# Reading an antibody interface on an Algoriphagus lipoprotein, trial by trial

The target is a lipoprotein from Algoriphagus.

Target sequence: MKSMLFLVCILSLISCLNERPCQNFELGETFEFSYQEQVTHCTEPISITFLELSQDSRCPENVTCVWQGLAQIKILVSVNGQEKPFDLSTYPPHQGIPSEIFYLGYKIALVDLKPYPNTTKKYRIEDYQAYLLIDKVEE

Starting antibody, heavy chain variable domain (HC) and light chain variable domain (LC), each numbered straight along its own chain: VH: EVQLVESGGGLVQPGRSLKLSCLASGSDFAVYDMKWIRQAPGKGLEWVASIFPHVDLEYYADTVKGRFTISRDNARNTLYLQMTSLRSEDTALYYCAAQIVSYDDSYLAFWGPGTVVTVSS VL: EIVLTQSPTTMAASPGEKVTLNCLASSSVSYITWYQQKSGASPKLWIYGTSNLASGVPNRFSGSGSGTSYSLAISSMEAEDVATYYCLHAYGDRYATFGAGTKLELK

Predicted starting complex, target first:
Amino acid sequence: MKSMLFLVCILSLISCLNERPCQNFELGETFEFSYQEQVTHCTEPISITFLELSQDSRCPENVTCVWQGLAQIKILVSVNGQEKPFDLSTYPPHQGIPSEIFYLGYKIALVDLKPYPNTTKKYRIEDYQAYLLIDKVEE
Amino acid sequence: EVQLVESGGGLVQPGRSLKLSCLASGSDFAVYDMKWIRQAPGKGLEWVASIFPHVDLEYYADTVKGRFTISRDNARNTLYLQMTSLRSEDTALYYCAAQIVSYDDSYLAFWGPGTVVTVSS
Amino acid sequence: EIVLTQSPTTMAASPGEKVTLNCLASSSVSYITWYQQKSGASPKLWIYGTSNLASGVPNRFSGSGSGTSYSLAISSMEAEDVATYYCLHAYGDRYATFGAGTKLELK
């Protein structure tokens, strides 16, 4: 009885130490993911990759600007293995680029991009995180 | 508005290196996305490289990738283009340009007069 | 990536003629920028956001278009309009894609 219970605990610990292939985000909740990271939903057939930082003209937090600026990214959306790139902007409709897109039953919105610009700093692209909100669209 | 002046052009032999500079004045240089644009004699405008104002991210045209390096020093209000392994095809007038972004558009609003690079044997 | 095709390559017009220069994008874009370049000078911003005249541009110039097809028009050609005109699409901070230019000459 004691050795069976010990074996079960060891197997449970091994299972807990292994990374799951999904758990990277929840529908209906804002989530973050890093530059060139792919995130895959556990039960929905959707994956998102942060492909590119295309523009970041947001007014640096430590100065005053005459314009608001924006961030623009490119994402790759995969639904049931069907892939398509999309451009998203934090201030639509810049160059006709929206803050949200619709693809194969999903709405995907760009909520934020961090870090925010600061003229006293130079960031590494690897430190950038996009904040998305994904909803399933039923019509 | 920002004013731009390029320098460092000249006559060089193929395979040699040259570093261009672009000095900005009149506005806070650190907020601008900057590009190098070149124009070969009798030809059109060609984008060469882009650099973000605050992130370690640069983009290059395929024709110069691996040979040219764009960089900036925001404290000195200066943009650079380090050119190596120069070829006769790189002969051009090189412009630096500053990008304006608005709600609905993005475009190269401010240009320098350019600096001439001649690559000849 | 977006390719811009300008037509015609060259055009001649007499004073007073209407001129239309075309810019065709390989896929849909929202805005096109136009530059005027005179011989021996750097390019000047001419039209931005497809239809907005830059400061100092005469009202005889106009820009129009949507989707893939854009144009710059001059209602009445003047000698000072002799130049090469370039269209541009800037894709964020990554690219700037230019058309090959249209050389406008006086007939």
């Amino acid at each position: 009885m004691k050795s069976m219970l010990f074996l079960v605990c060891i197997l449970s610990l091994i299972s807990c130490l292994n990374e799951r292939p999904c758990q990277n985000f929840e529908l209906g909740e804002t989530f973050e993911f890093s530059y060139q990271e792919q995130v895959t939903h556990c039960t929905e057939p959707i994956s998102i990759t942060f492909l590119e930082l295309s523009q970041d003209s947001r007014c640096p937090e430590n100065v005053t600007c005459v314009w608001q600026g924006l961030a623009q990214i490119k994402i790759l959306v995969s639904v049931n293995g069907q892939e398509k790139p999309f451009d998203l902007s934090t201030y639509p409709p810049h160059q006709g680029i929206p803050s949200e897109i619709f693809y194969l039953g999903y709405k995907i919105a760009l909520v934020d991009l961090k870090p925010y610009p600061n003229t006293t700093k130079k960031y590494r692209i690897e430190d950038y995180q996009a904040y998305l909100l994904i909803d399933k669209v039923e019509e | 508005e920002v004013q731009l002046v390029e320098s460092g052009g000249g006559l060089v032999q193929p395979g040699r290196s040259l570093k261009l500079s672009c000095l900005a004045s009149g506005s806070d240089f650190a907020v601008y996305d900057m590009k190098w644009i070149r124009q070969a004699p009798g030809k059109g405008l060609e984008w060469v490289a882009s650099i973000f104002p605050h992130v370690d991210l640069e983009y290059y045209a395929d024709t110069v990738k691996g040979r040219f390096t764009i960089s900036r020093d925001n404290a000195r209000n200066t943009l650079y283009l380090q050119m190596t392994s120069l070829r006769s095809e790189d002969t051009a007038l090189y412009y630096c340009a500053a990008q304006i972004v608005s709600y609905d558009d993005s475009y190269l609003a401010f240009w320098g007069p350019g600096t001439v690079v001649t690559v000849s044997s | 990536e977006i390719v811009l095709t300008q037509s015609p390559t060259t055009m001649a017009a007499s004073p007073g003629e209407k001129v239309t220069l075309n810019c065709l994008a390989s896929s849909s874009v929202s805005y096109i920028t136009w530059y005027q370049q005179k011989s021996g000078a750097s390019p000047k911003l001419w039209i931005y956001g497809t239809s907005n005249l830059a400061s100092g541009v005469p009202n005889r110039f106009s820009g129009s278009g949507s989707g893939t097809s854009y144009s710059l028009a001059i209602s009445s050609m003047e000698a000072e309009d002799v130049a090469t005109y370039y269209c541009l699409h800037a894709y964020g901070d990554r690219y700037a894609t230019f058309g090959a230019g249209t050389k406008l000459e006086l007939k």

Nothing here comes from the lab: the structures are computed, and each effect is called from a structure prediction model's own score for the interface.

## The second heavy-chain loop, CDR-H2

Trial 1 makes two replacements in HC, F to R at position 52 and Y to R at position 59. The modelled interaction gets much weaker, so the starting design remains the running best. There, F52 lies against the target's L53, S54, Q55 and D56, while the Y59 side chain hydrogen-bonds to the backbone of L53. With both arginines in, the model offers no reliable placement, so there are no new contacts to read. Trading two aromatic rings for two charged chains probably costs greasy contact.

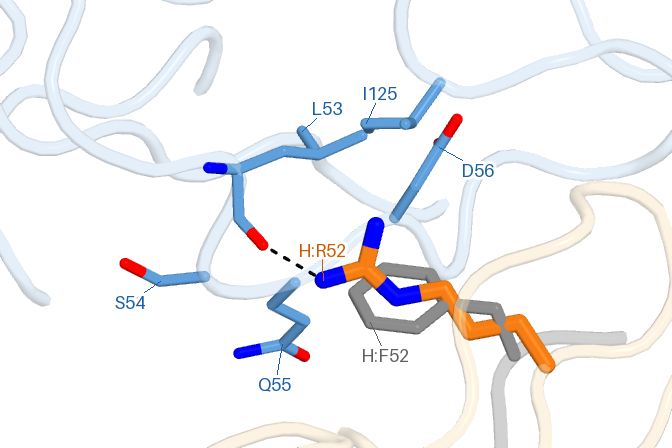
Close-up of F to R at HC position 52, with the old side chain gray, the new one orange and target residues L53, S54, Q55, D56 and I125 blue. Only one of the repeated predictions is pictured each time, with dashes for its possible hydrogen bonds; only those that persist from model to model count as bonds in the text.

## Where CDR-H3 and CDR-L3 meet the target

Trial 2 pairs S to T at position 102 of HC with A to I at position 90 of LC. This pair ranks higher, and both replacements carry forward into the new running best. The backbone at HC 102 already hydrogen-bonds to the target's H94, and now reaches Q95 too. Position 90 has no lasting contact with the target before or after. Nearby, LC Y91 gains hydrogen bonds to E52 and S54, and the D105 backbone of HC gains one to Q95. The added hydrogen bonds may explain the gain, but the two replacements can't be separated.

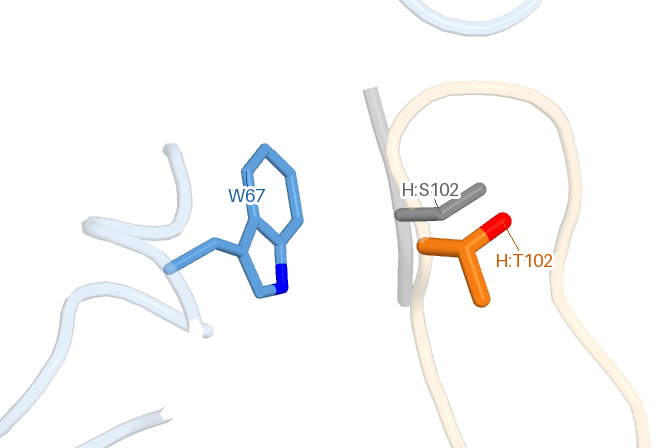
Close-up of S to T at HC position 102, with target residue W67.

Trial 3 tries D to Q at position 105 of HC and D to P at position 93 of LC. Computed binding goes down sharply, and the running best stands. HC 105 loses its backbone hydrogen bond to Q95. LC D93 had paired backbone to backbone with S54 and used its side chain to hold the backbone of D56; P93 keeps only loose contact with S54 and Q55. Y91 also lets go of E52 and S54. Proline is poorly suited to backbone pairing, which is a likely part of the cost.

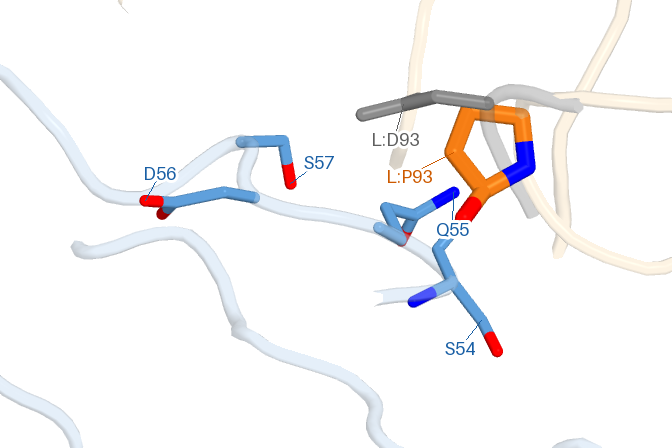
Close-up of D to P at LC position 93, with target residues S54, Q55, D56 and S57.

Trial 4 combines T to R at position 102 of HC with G to F at position 92 of LC. The pair is predicted to be strongly harmful and is dropped. R102 keeps its backbone bond to H94 but loses the one to Q95. G92 had only grazed S54 and Q55; F92 lies on I97, and its backbone bonds to Q95. Meanwhile HC F52 comes away from L53 and S54. A bulky ring where there was no side chain may be pushing the neighbors aside.

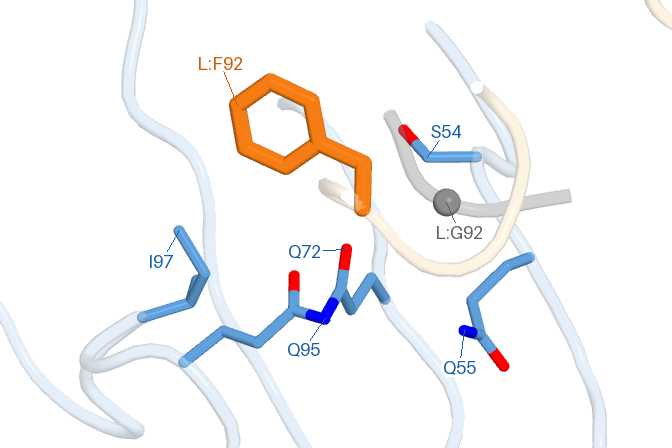
Close-up of G to F at LC position 92, with target residues S54, Q55, Q72, Q95 and I97.

## CDR-H2 alongside the two third loops

Trial 5 sets D to E at position 56 of HC beside D to K at position 93 of LC. Together they are predicted to destabilize the complex badly, so neither is kept. E56 still pairs its backbone with Y123, but its side chain moves from R124 and the backbone of I125 to K122. K93 holds on to its partners, S54, Q55 and D56. The visible losses are elsewhere: Y91 drops its hydrogen bonds to E52 and S54, and T102 drops Q95. Contacts at the two edited sites don't account for so large a fall.

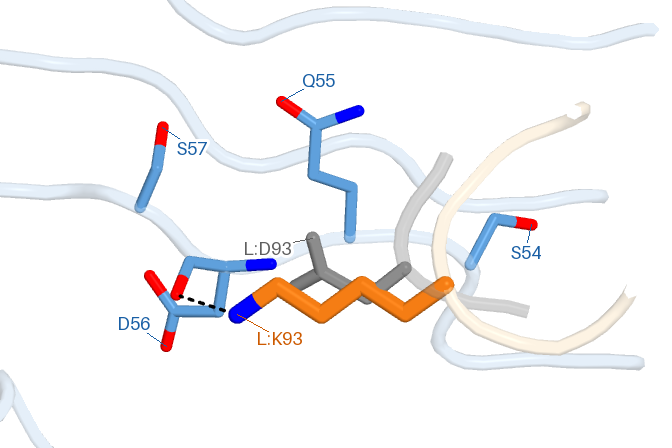
Close-up of D to K at LC position 93, with target residues S54, Q55, D56 and S57.

Trial 6 introduces H to E at position 54 and D to L at position 104, both in HC. The variant ranks far lower, and the running best is unchanged. H54 is a busy residue, hydrogen-bonding to the target's D56, resting on P117 and Y123, and pairing its backbone with Y123. D104 only skims H94 and Q95. The model can't place the new version dependably. A glutamate at 54 would bring negative charge toward D56, a plausible source of trouble.

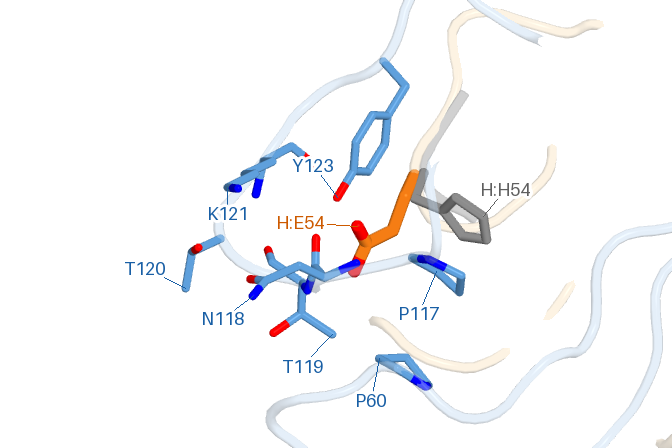
Close-up of H to E at HC position 54, the variant laid onto the earlier design's pose, with target residues P60, P117, N118, T119, T120, K121 and Y123.

Trial 7 changes V to I at position 55 and L to G at position 57, again in HC. The modelled interaction gets much weaker, and V55 and L57 stay. V55 touches Y123, I125 and Y128, but I55 keeps only Y128. L57 covers L53 and I125; G57 covers nothing. H54 picks up a hydrogen bond to Y128, yet F52 leaves S54, and Y91 loses E52 and S54. Glycine has no side chain to fill the greasy spot, which probably matters here.

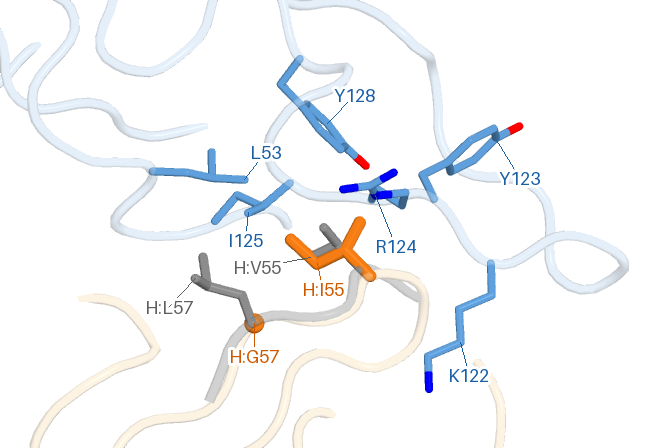
Close-up of V to I at HC position 55 and L to G at HC position 57, with target residues L53, K122, Y123, R124, I125 and Y128.

Trial 8 brings F to K at position 52 of HC together with G to N at position 92 of LC. Computed binding goes down, plainly though not drastically, and the running best holds. K52 just brushes Q55 and D56, where the ring had covered L53 and S54 as well. N92 now leans on S54. The backbones of T102 and D105 both lose Q95. The lost aromatic surface at 52 is a reasonable suspect, with N92 not excluded.

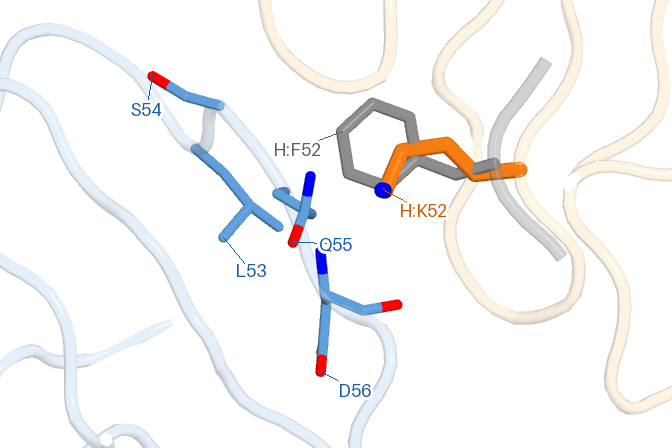
Close-up of F to K at HC position 52, with target residues L53, S54, Q55 and D56.

Trial 9 uses Y to E at position 59 of HC and G to K at position 92 of LC. The outcome is predicted to be very harmful, and both are discarded. In the running best Y59 merely grazes L53, and E59 loses even that. K92 forms a salt bridge with D87 but also sits near K74, which carries the same charge. That repulsion may offset the attraction. Around it, T102 and the S30 side chain of LC lose their hydrogen bonds to Q95.

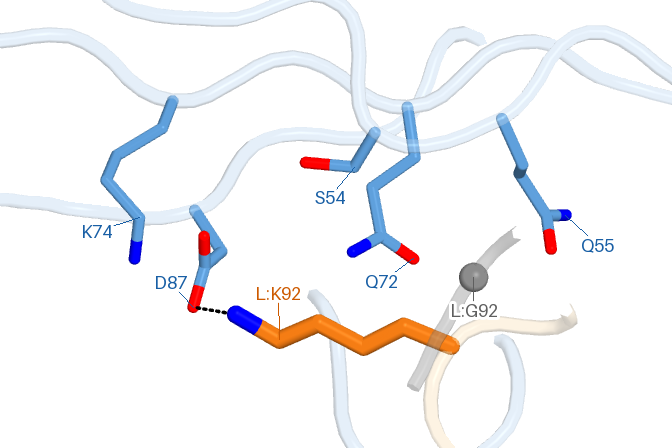
Close-up of G to K at LC position 92, with target residues S54, Q55, Q72, K74 and D87.

## CDR-H3 and its light-chain neighbor

Trial 10 places V to S at position 101 and D to L at position 104, both in HC. The pair is predicted to be harmless, about level with the running best, which therefore keeps V101 and D104. V101 had rested on Q55 and S57; S101 gives that up but keeps its backbone hydrogen bond to W67, perhaps enough to limit the damage. L104 skims Q95, much as D104 did. Since L104 is tolerated here, H to E at 54 looks the likelier culprit in trial 6.

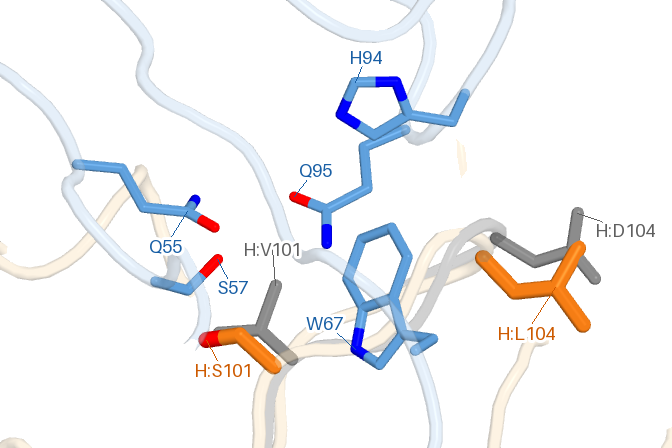
Close-up of V to S at HC position 101 and D to L at HC position 104, with target residues Q55, S57, W67, H94 and Q95.

Trial 11 couples D to E at position 104 of HC with D to Y at position 93 of LC. It ranks far lower, and the running best stays put. E104 gains a backbone hydrogen bond to Q95. Y93 still lies on S54 and Q55 but gives up D93's hydrogen bonds to S54 and D56, and Y91 again loses E52 and S54. Swapping a small acid for a large ring likely disturbs this stretch.

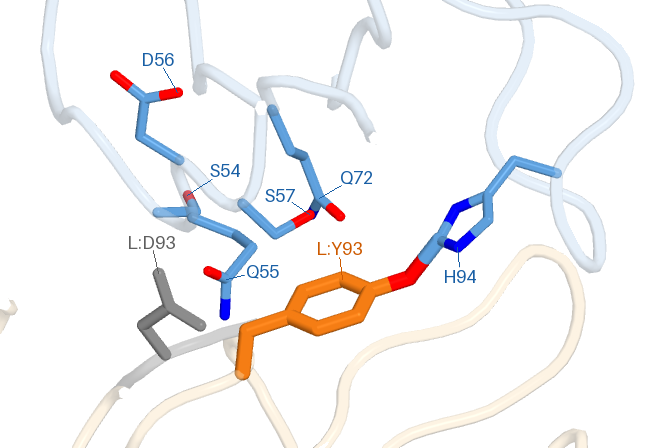
Close-up of D to Y at LC position 93, with target residues S54, Q55, D56, S57, Q72 and H94.

Trial 12 joins D to Y at position 104 of HC to G to L at position 92 of LC. The pair is predicted to destabilize the complex strongly and is not kept. Y104 skims P93, H94 and Q95. L92 settles on I97 with a backbone bond to Q95, just as F92 did, and once more F52 leaves L53 and S54. The added bulk at 92 is again a plausible cause.

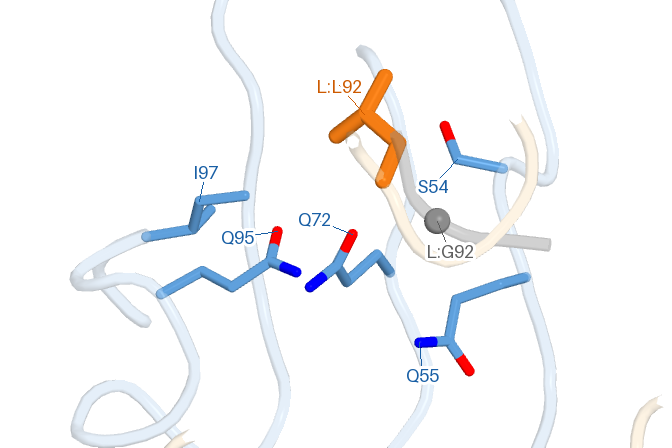
Close-up of G to L at LC position 92, with target residues S54, Q55, Q72, Q95 and I97.

## Across CDR-H1, CDR-H2 and the light-chain loops

Trial 13 revisits F to K at position 52 of HC, now with I to A at position 90 of LC. Computed binding drops a long way, and F52 and I90 remain. K52 hydrogen-bonds to the backbone of D56 but no longer covers L53, S54 or Q55. Position 90 is out of contact either way, while T102 loses both H94 and Q95. One polar bond probably doesn't repay the lost aromatic surface, though A90 may contribute.

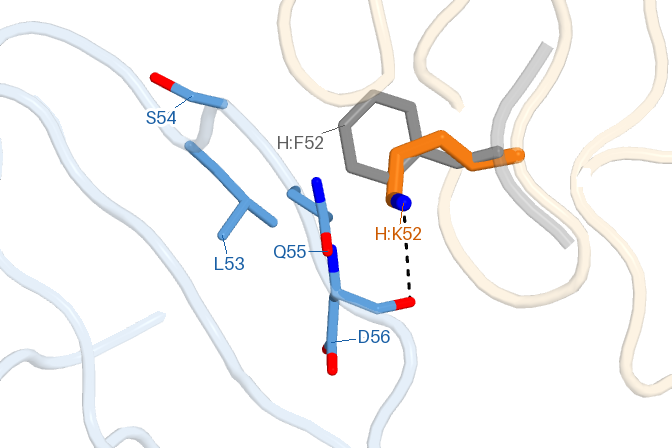
Close-up of F to K at HC position 52, with target residues L53, S54, Q55 and D56.

Trial 14 alters LC alone, Y to L at position 31 and R to I at position 94. The modelled interaction becomes far weaker, and the running best survives. Y31 had rested on Q95; L31 touches nothing. R94 had held E52 in a salt bridge, and I94 only grazes S54. The whole binder shifts on the target. An uncharged side chain can't answer E52's charge, a likely reason, but L31 is not cleared.

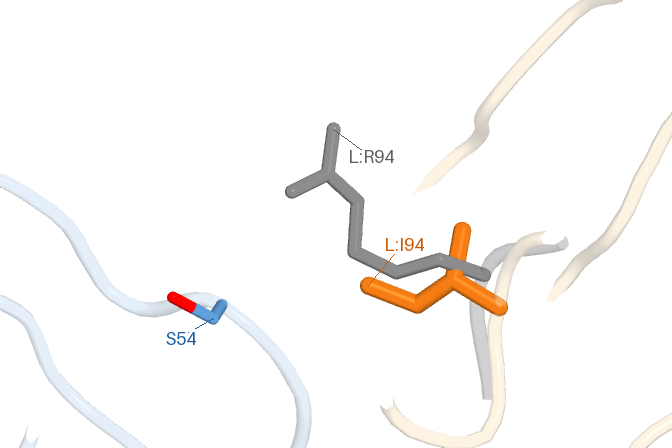
Close-up of R to I at LC position 94, the old binder laid onto the new pose, with target residue S54.

Trial 15 takes D to A at position 33 and D to E at position 104, both in HC. This pair ranks higher, and A33 and E104 join the running best. Neither 33 nor its replacement makes a lasting contact with the target, and E104 skims Q95 much as D104 did. A few contacts even disappear, including Y91's hydrogen bond to K74. The contacts don't explain the gain, and its source can't be assigned to either replacement.

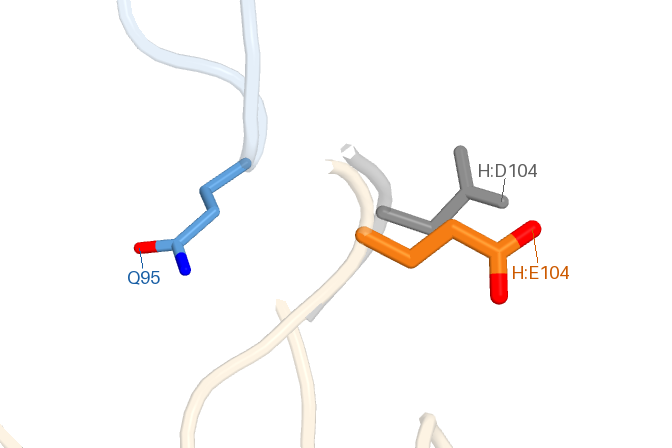
Close-up of D to E at HC position 104, with target residue Q95.

Trial 16 tests L to I at position 57 of HC and G to Y at position 92 of LC. The result is predicted to be strongly harmful, and the pair is left out. I57 keeps L53 but loses I125. Y92 grazes Q55, Q72, Q95 and I97 without settling, while H54 loses its hydrogen bond to D56. A large side chain at 92 is again a fair suspicion.

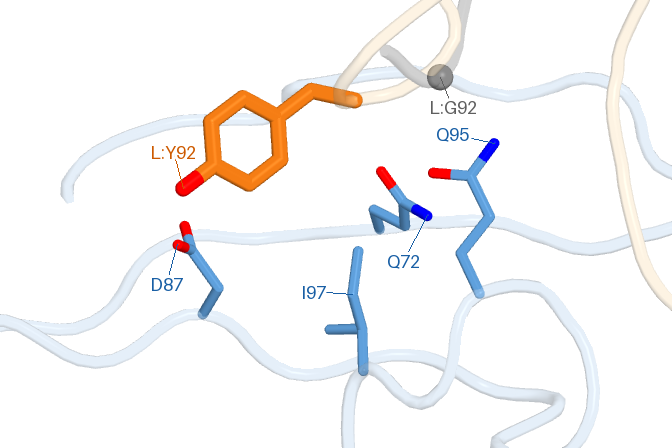
Close-up of G to Y at LC position 92, the old binder laid onto the new pose, with target residues Q72, D87, Q95 and I97.

The overall best is the design from trial 15, with A33, T102 and E104 in HC and I90 in LC. It is predicted to be far better than the start.

Final design, HC and LC: VH: EVQLVESGGGLVQPGRSLKLSCLASGSDFAVYAMKWIRQAPGKGLEWVASIFPHVDLEYYADTVKGRFTISRDNARNTLYLQMTSLRSEDTALYYCAAQIVTYEDSYLAFWGPGTVVTVSS VL: EIVLTQSPTTMAASPGEKVTLNCLASSSVSYITWYQQKSGASPKLWIYGTSNLASGVPNRFSGSGSGTSYSLAISSMEAEDVATYYCLHIYGDRYATFGAGTKLELK

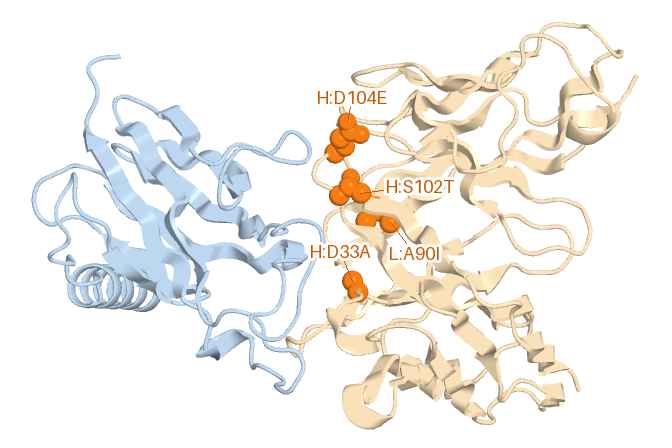
The whole final complex, target pale blue and binder pale orange, with the side chains that differ from the start as orange spheres.

## What this target wants from a binder

The predictions favor an aromatic ring at HC 52, over L53, S54 and Q55; lysine and arginine there always came in losing pairs. They favor histidine at HC 54, between D56 and Y123, and greasy side chains at 55 and 57, facing I125 and its surroundings. Both charged replacements at HC 59 also lost, in company.

In LC, they favor aspartate at 93 and arginine at 94, the latter matched to E52's negative charge. Y91 adds hydrogen bonds to E52 and S54. Position 92 seems to want glycine: every side chain tried there, large or small, charged or not, sat in a losing pair.

HC 101 and 104 look more forgiving, and threonine at 102 beside isoleucine at LC 90 is favored as a pair. What to avoid, then, is charge at HC 52, acid at HC 54, and any side chain at LC 92. Nearly all of this rests on paired replacements, so each lesson is a lead to test singly.